# Editing a nanobody against the molybdopterin synthase sulfur carrier subunit

A histidine on a β-strand, able both to pack and to hydrogen bond, marks this site on the molybdopterin synthase sulfur carrier subunit from Planctomycetota. The surface runs from it across a neighboring strand to loops and helices bearing glutamines and acidic side chains.

Target sequence: MALLQFHVRLFARARDLAQTDTVCVPVDRAASDGTVTIGELKAALAEQVPALAPLMRNLLFAVGTDYADDSAAVRPTDEIACFPPVSGG

Starting nanobody: QVQLQESGGGLVQAGGSLRLSCTYSGQGYTPLAVGWFRQAPGKERETVATIDLRGGSTQYADAVKGRFTISRDNAKDTVYLEMNSLKPEDTAVYYCASLYRRGGEWRPLNWGQGTQVTVSS

A model of the two together, with the target as the first chain:
Amino acid sequence: MALLQFHVRLFARARDLAQTDTVCVPVDRAASDGTVTIGELKAALAEQVPALAPLMRNLLFAVGTDYADDSAAVRPTDEIACFPPVSGG
Amino acid sequence: QVQLQESGGGLVQAGGSLRLSCTYSGQGYTPLAVGWFRQAPGKERETVATIDLRGGSTQYADAVKGRFTISRDNAKDTVYLEMNSLKPEDTAVYYCASLYRRGGEWRPLNWGQGTQVTVSS
Repeated sequence: MALLQFHVRLFARARDLAQTDTVCVPVDRAASDGTVTIGELKAALAEQVPALAPLMRNLLFAVGTDYADDSAAVRPTDEIACFPPVSGG
Repeated sequence: QVQLQESGGGLVQAGGSLRLSCTYSGQGYTPLAVGWFRQAPGKERETVATIDLRGGSTQYADAVKGRFTISRDNAKDTVYLEMNSLKPEDTAVYYCASLYRRGGEWRPLNWGQGTQVTVSS
């Protein structure tokens, strides 16, 4: 079982805390169709960048131009963005 | 995926010095960390040194502490390994790799093709 490599672009506070605007997030378990959920990706991202872990429950994710909740399936080729909500600072 | 290319290997006499370079590219993103590894004939590949590209923290194998220095130049997307006081035991193919975190430790993710270092007595 090969590692799948997801690429997550970070914006605003998430970028600042991570000290990078992109993170490669490897995942070694995926569904049979080669996907993981955003929830699983969040856990893997927090392992790559522990500074994000305290905020993770409040971070929003988008796949392409669409917001995605924790149950949404993503593939390694998807464009994935992670950012804080705008209204709570 | 991140691609890495080593250069700077060669033949050097014991007691000499050599600098290896590892240039990485990844379609608009930078790895979190890079490491140097080496493999001598008939032996398993072993970690030599790692560097966190964000904060610059480093780790070294005991066998190379005080002799080797890992460094970075983020503007050039390059990591270096300065090797001083070389010994015949340092003879190996040297690889750089991008690193990811697992279990609180760095592990290799994407590998370069390797560069031969040969230290003669």

Numbering is sequential along each chain and follows no antibody scheme. Binder positions 28 to 32 lie in CDR1, 54 and 55 in CDR2, and 100 to 110 in CDR3. Structures and outcomes alike are computed rather than measured, with each effect judged by comparing predicted interfaces. Every mutant is made from and compared with the working design, the best one so far.

## 1. Tyr29Gly and Gly103Arg

In CDR1, Tyr29 lies against target His7 and Thr22, while Gly103 in CDR3 makes a backbone hydrogen bond to target Glu47. The mutant scores about level with the working design, which stays. Gly29 only grazes Thr22, and Arg103 keeps the backbone bond. The aromatic ring seems dispensable, unless the arginine offsets its loss.

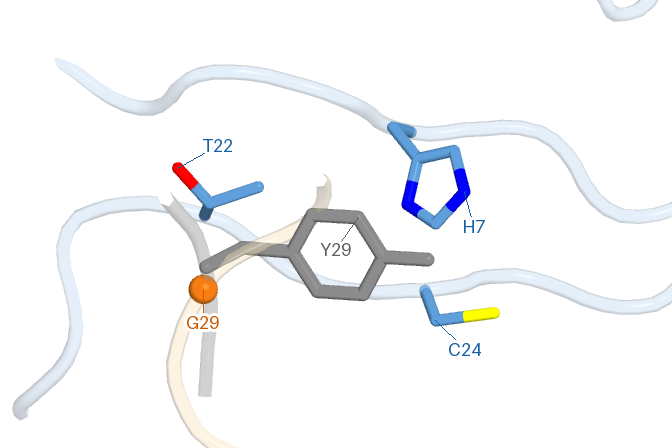
Tyr29Gly, with the old side chain in gray, the new residue in orange, and target His7, Thr22 and Cys24 in blue. Here and below, any dashes link polar atoms that lie close in one sampled model; the text follows the consensus of the predictions, so the two can differ.

## 2. Gly103Ile and Asn110Met

Both edits fall in CDR3, where Gly103 bonds to target Glu47 and Asn110 to target Gln5. This pair scores below the working design. Ile103 retains its bond and binder Gly28 gains one to target Thr22, but Met110 hardly reaches Gln5. Losing the amide partner for that glutamine is a plausible cost.

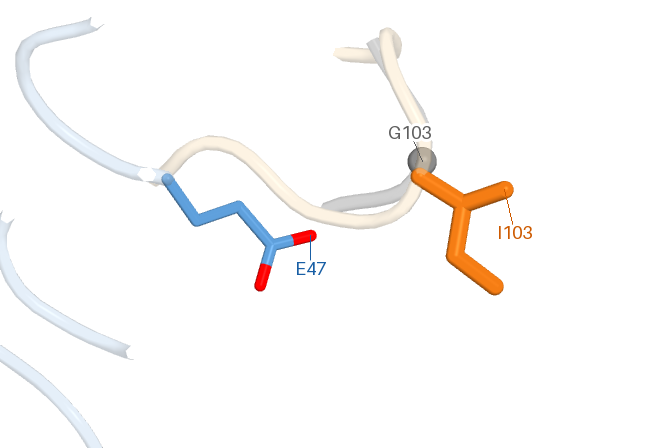
Gly103Ile beside target Glu47.

## 3. Tyr29Phe and Thr30Phe

Phenylalanines replace Tyr29, which rests on target His7 and Thr22, and Thr30, which just brushes Thr22. The result scores below the working design. Phe29 keeps both partners and adds target Arg9, and the Phe30 backbone bonds to Thr22, so the contacts do not explain the drop.

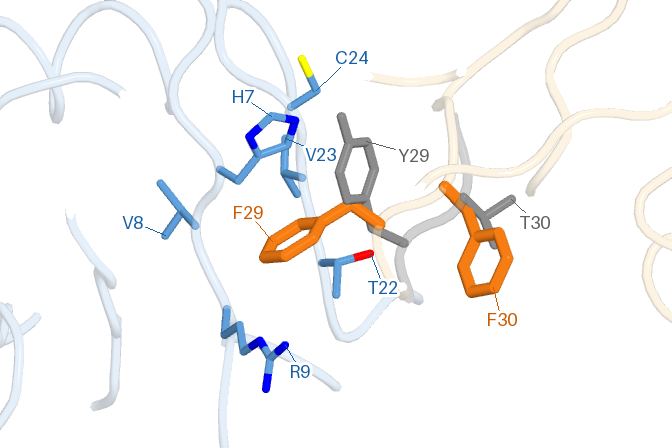
Tyr29Phe and Thr30Phe with target His7 to Arg9 and Thr22 to Cys24.

## 4. Tyr29Phe and Arg54Gly

Tyr29 again loses its hydroxyl, and CDR2 loses Arg54, which bonds to the backbone of target Ala18 and leans on Gln19. Together the edits score below the working design. Phe29 packs as tyrosine does, but Gly54 scarcely meets Gln19. Binder Asn110 loses its bond to target Gln5, while binder Arg101 gains contact with target Glu47. The missing Ala18 bond is a likely contributor.

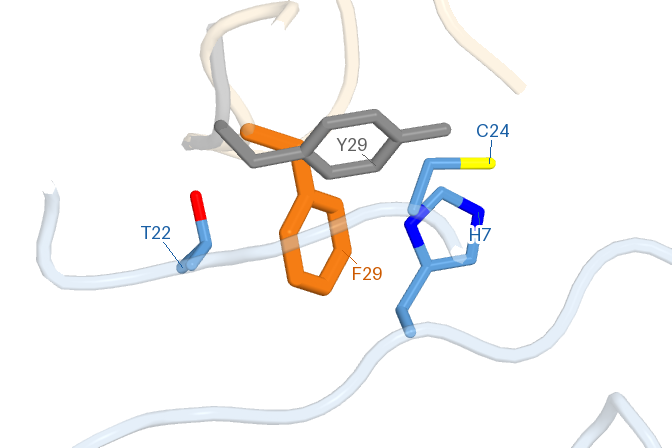
Tyr29Phe against target His7, Thr22 and Cys24.

## 5. Arg54Tyr and Leu109Ile

This mutant changes Arg54, the partner of target Ala18 and Gln19, and Leu109, which sits on target Gln5 and Pro26. It scores far below the working design. Tyr54 contacts target Gln19 and Thr20 without the Ala18 bond. Ile109 adds target Leu3, and binder Tyr29 adds target Cys24. Extra packing apparently cannot make up for the lost bond, the altered branching at 109, or both.

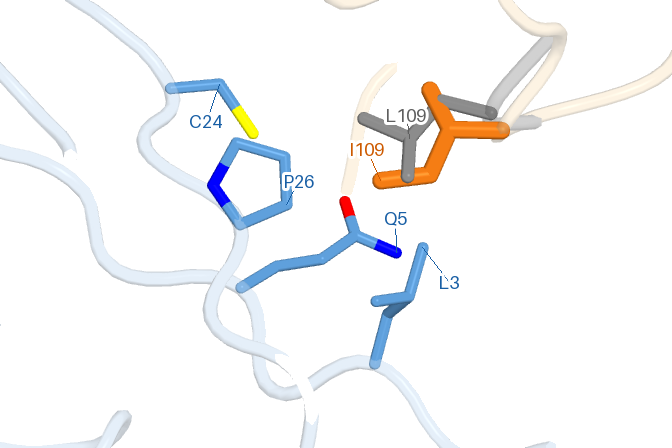
Leu109Ile among target Leu3, Gln5, Cys24 and Pro26.

## 6. Gly103Gln and Leu109Ala

Gly103, bonded to target Glu47, gains a side chain, while Leu109, over target Gln5 and Pro26, is cut to a methyl. The pair scores far below the working design. Gln103 preserves the bond, but Ala109 only skims target Leu3, Gln5 and Pro26. Lost hydrophobic packing is the simplest reading.

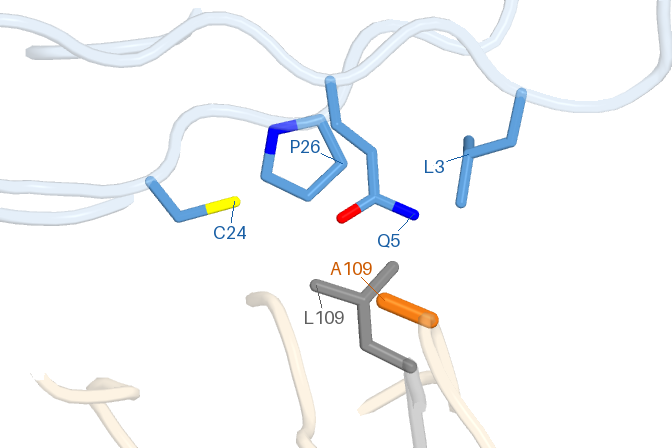
Leu109Ala with target Leu3, Gln5, Cys24 and Pro26.

## 7. Tyr29Leu and Asn110Gln

Leucine replaces the ring on target His7 and Thr22, and the amide bonded to target Gln5 grows by one carbon. This mutant scores below the working design. Leu29 holds only His7, Gln110 keeps its bond, and binder Arg102 gains one to the backbone of target Pro26. Since the Gly29 mutant gives up more packing without penalty, the contacts leave the cause unclear.

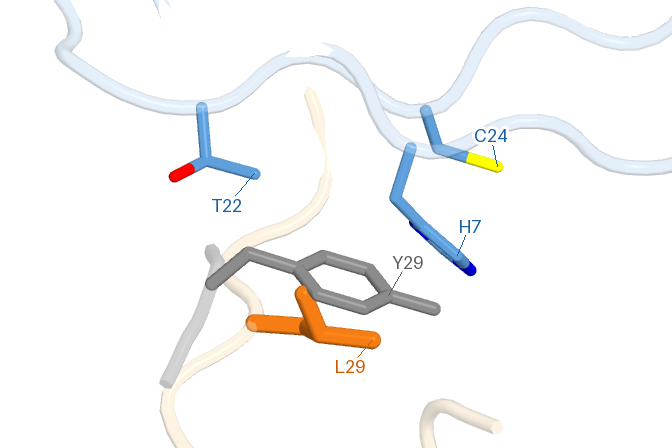
Tyr29Leu near target His7, Thr22 and Cys24.

## 8. Gly28Leu and Leu109His

Gly28 makes only glancing contact with target Arg9 and Thr22, whereas Leu109 packs against target Gln5 and Pro26. With both replaced, the nanobody scores far below the working design. It cannot be placed reliably on the target, so new contacts cannot be read. A polar ring may suit the Pro26 patch poorly, though bulk at 28 could also matter.

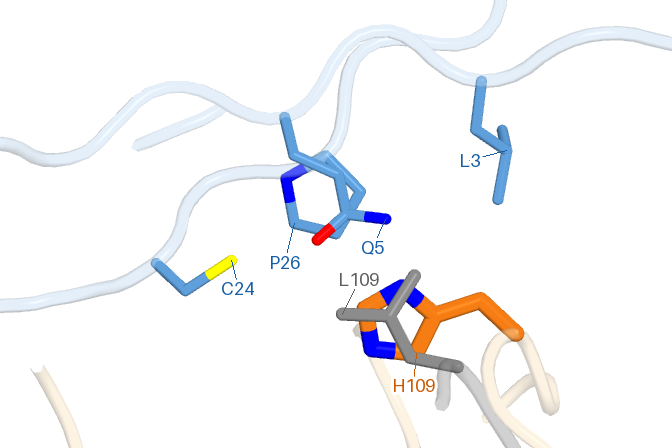
Leu109His with target Leu3, Gln5, Cys24 and Pro26.

## 9. Gly28Thr and Gly55Phe

Two glycines gain side chains: Gly28, at the fringe of target Arg9 and Thr22, and Gly55, which has no consistent partner. The mutant scores above the working design and takes its place. Phe55 lies against target Gln19, while Thr28 only brushes Thr22. Binder Tyr29 picks up target Cys24, and binder Asn110 loses its bond to target Gln5. A ring covering the glutamine is an attractive explanation, but neither edit is tested alone.

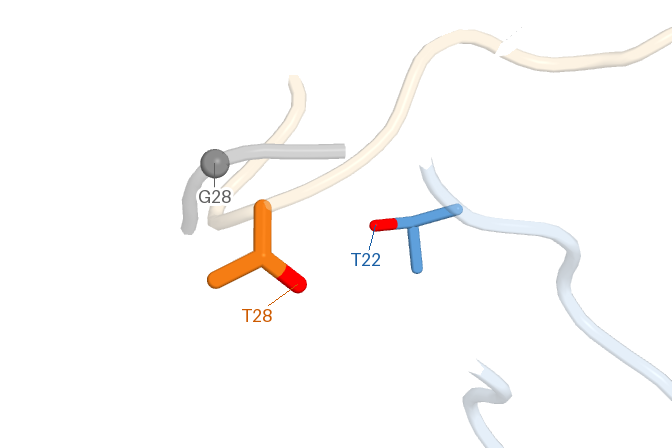
Gly28Thr beside target Thr22.

## 10. Arg54Asn and Tyr100His

Smaller polar residues replace Arg54, at target Ala18 and Gln19, and Tyr100, which covers target Leu3 and Pro26. This scores far below the new working design. Asn54 keeps only Gln19, and His100 only Pro26. Binder Arg102 loses its salt bridge to target Glu47, and binder Leu109 leaves target Gln5, although binder Leu32 and Arg101 gain some packing. Both replacements may be too short, with the effects spreading through CDR3.

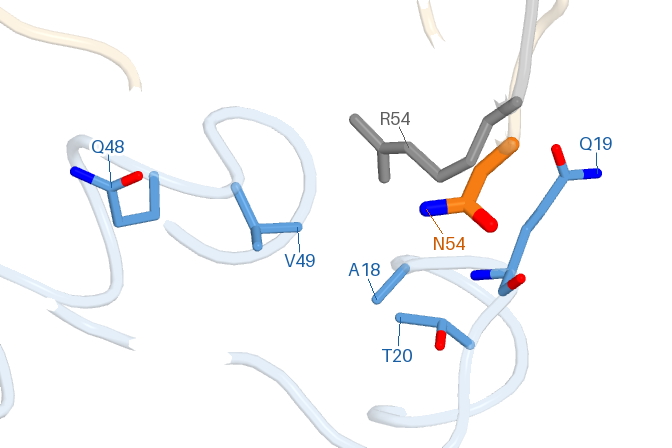
Arg54Asn with target Ala18, Gln19, Thr20, Gln48 and Val49.

## 11. Tyr29Asp and Gly103Leu

Tyr29 now spans target His7, Thr22 and Cys24, and Gly103 still bonds to target Glu47. Editing them gives a mutant that scores below the working design. Yet Asp29 hydrogen bonds to His7 and the Cys24 backbone, Leu103 keeps its bond, and binder Thr28 and Asn110 gain bonds to target His7 and Gln5, respectively. The contacts alone do not account for this; partly burying a carboxylate may cost more than they return.

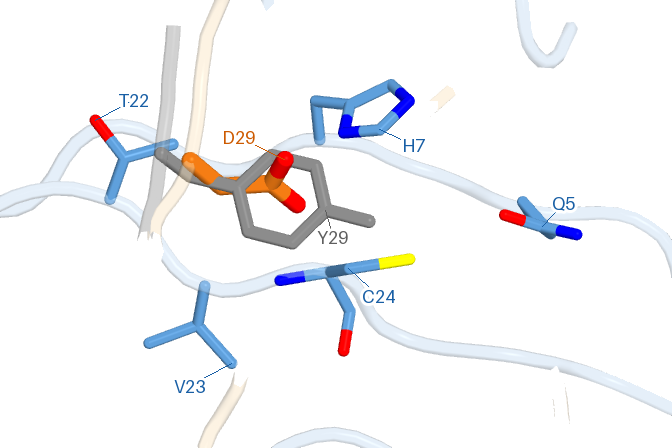
Tyr29Asp among target Gln5, His7, Thr22, Val23 and Cys24.

## 12. Leu32Val and Arg54His

Leu32 in CDR1 rests on target Gln48, and Arg54 reaches the backbone of target Ala18. Shortening both scores far below the working design. No dependable bound arrangement emerges. Histidine may lack arginine's reach to that backbone, but valine could share the blame.

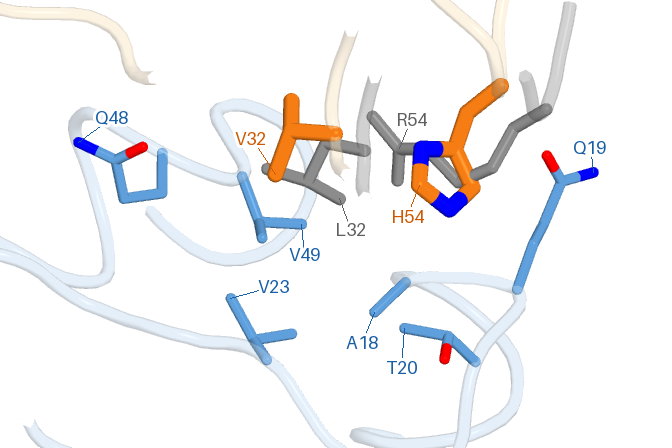
Arg54His and Leu32Val with target Ala18, Gln19, Thr20, Val23, Gln48 and Val49.

## 13. Thr28Asp and Leu109Phe

An acid replaces Thr28, in light contact with target Thr22, and a ring replaces Leu109, on target Gln5 and Pro26. The combination scores far below the working design. Its position on the target is too uncertain to assign contacts. Phenylalanine may be too bulky for leucine's place, and the new charge may add a cost.

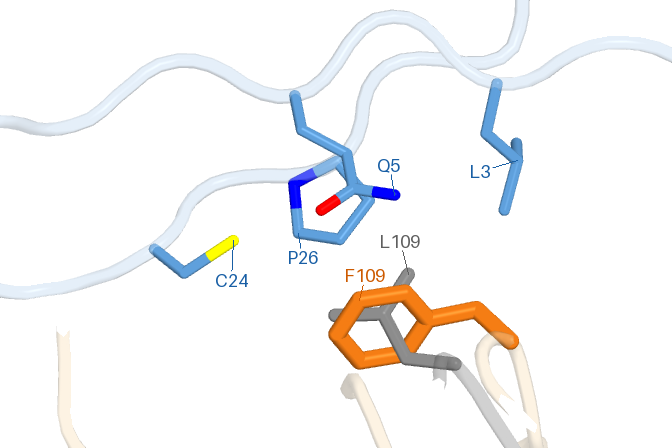
Leu109Phe with target Leu3, Gln5, Cys24 and Pro26.

## 14. Phe55Ser and Leu109Val

Two packing residues shrink: Phe55, on target Gln19, and Leu109, on target Gln5 and Pro26. The mutant scores far below the working design. Ser55 finds no lasting partner, and binder Arg54 also stops packing against Gln19. Val109 retains both neighbors, and binder Tyr100 gains target Gln48. Uncovering Gln19 probably hurts, and valine may fit less snugly than leucine.

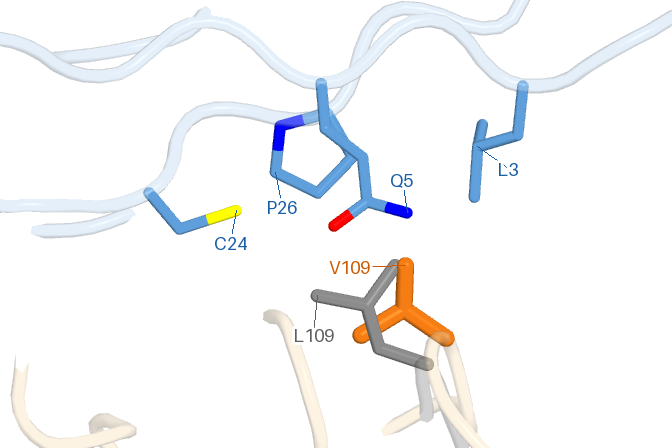
Leu109Val against target Leu3, Gln5, Cys24 and Pro26.

## 15. Tyr29Ser and Arg101Leu

Serine replaces the ring across target His7, Thr22 and Cys24, and leucine replaces Arg101, which meets target Gln48 through packing and a backbone bond. The pair scores above the working design, and both edits carry forward.

Ser29 hydrogen bonds to His7 and nestles against it and target Thr22, Val23 and Cys24. On the binder, Thr28 now packs against His7, the Thr30 backbone bonds to Thr22, and Asn110 regains target Gln5. Leu101 keeps both Gln48 contacts. A small, neutral hydroxyl side chain may let CDR1 settle closer to the strands, though leucine may contribute too.

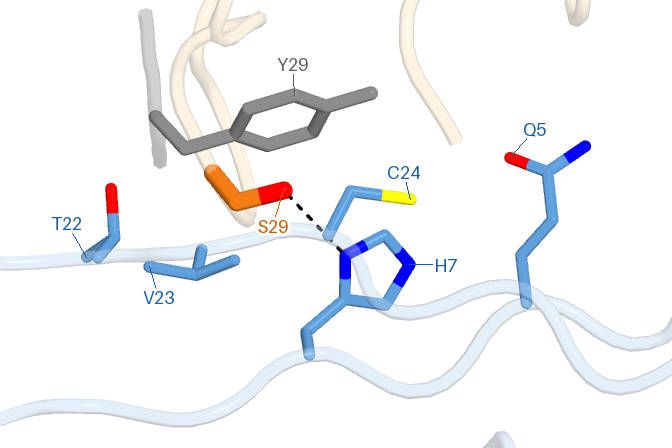
Tyr29Ser among target Gln5, His7, Thr22, Val23 and Cys24.

## 16. Tyr100Pro and Gly103His

Both edits are in CDR3, at Tyr100, over target Leu3 and Pro26, and Gly103, bonded to target Glu47. The result scores far below the working design. The prediction settles on no trustworthy placement. Proline removes the aromatic ring and constrains the backbone, making it the likelier culprit, although histidine is not cleared.

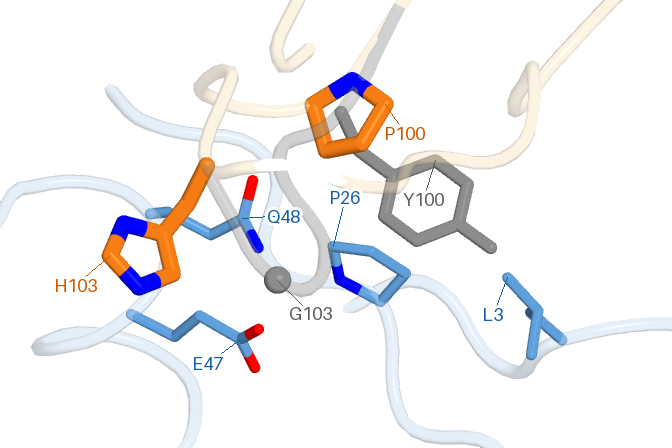
Tyr100Pro and Gly103His laid onto the working design's pose, with target Leu3, Pro26, Glu47 and Gln48.

## 17. Thr28Asp and Leu101Arg

Thr28, now against target His7, becomes aspartate, and Leu101, on target Gln48, reverts to arginine. This mutant scores below the working design. Both positions keep their contacts, but binder Ser29 loses target Cys24 and binder Thr30 its bond to target Thr22. CDR1 appears to sit less closely, through either the nearby charge or the reversion.

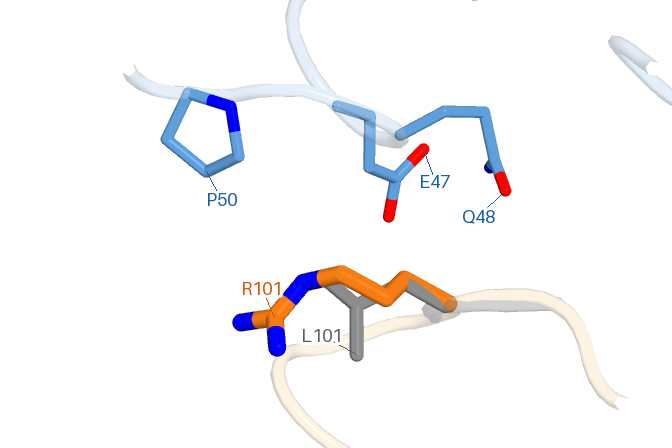
Leu101Arg beside target Glu47, Gln48 and Pro50.

## The final design and what the target wants

The best design is mutant 15, which carries Gly28Thr, Tyr29Ser, Gly55Phe and Arg101Leu. It scores far above the starting nanobody, and its interface is predicted with confidence.

Final sequence: QVQLQESGGGLVQAGGSLRLSCTYSGQTSTPLAVGWFRQAPGKERETVATIDLRFGSTQYADAVKGRFTISRDNAKDTVYLEMNSLKPEDTAVYYCASLYLRGGEWRPLNWGQGTQVTVSS

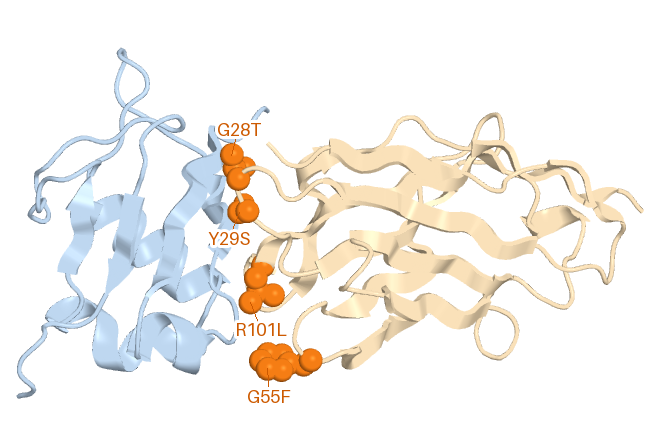
The final complex, with the target pale blue, the binder pale orange, and side chains that differ from the start as orange spheres.

Because the edits come in pairs, preferences at single positions are inferences. In CDR3, the predictions favor Tyr100 and Leu109 over the hydrophobic patch at target Leu3 and Pro26. Every mutant altering either scores far below its working design, even with isoleucine or valine at 109. Around them, binder Asn110 offers an amide to target Gln5, Leu101 packs against target Gln48, and the unedited Arg102 pairs with target Asp28 and Glu47. Position 103 bonds through its backbone and shows no benefit from a side chain.

In CDR2, the predictions favor a long hydrogen bond donor, Arg54, for the backbone of target Ala18, with aromatic Phe55 covering target Gln19. In CDR1, they favor small, neutral polar residues, Thr28 and Ser29, close against target His7 and the adjacent strand. They argue against acids at 28 or 29, replacing Arg54, and reshaping the side chains at 100 or 109, even when a mutant gains contacts elsewhere.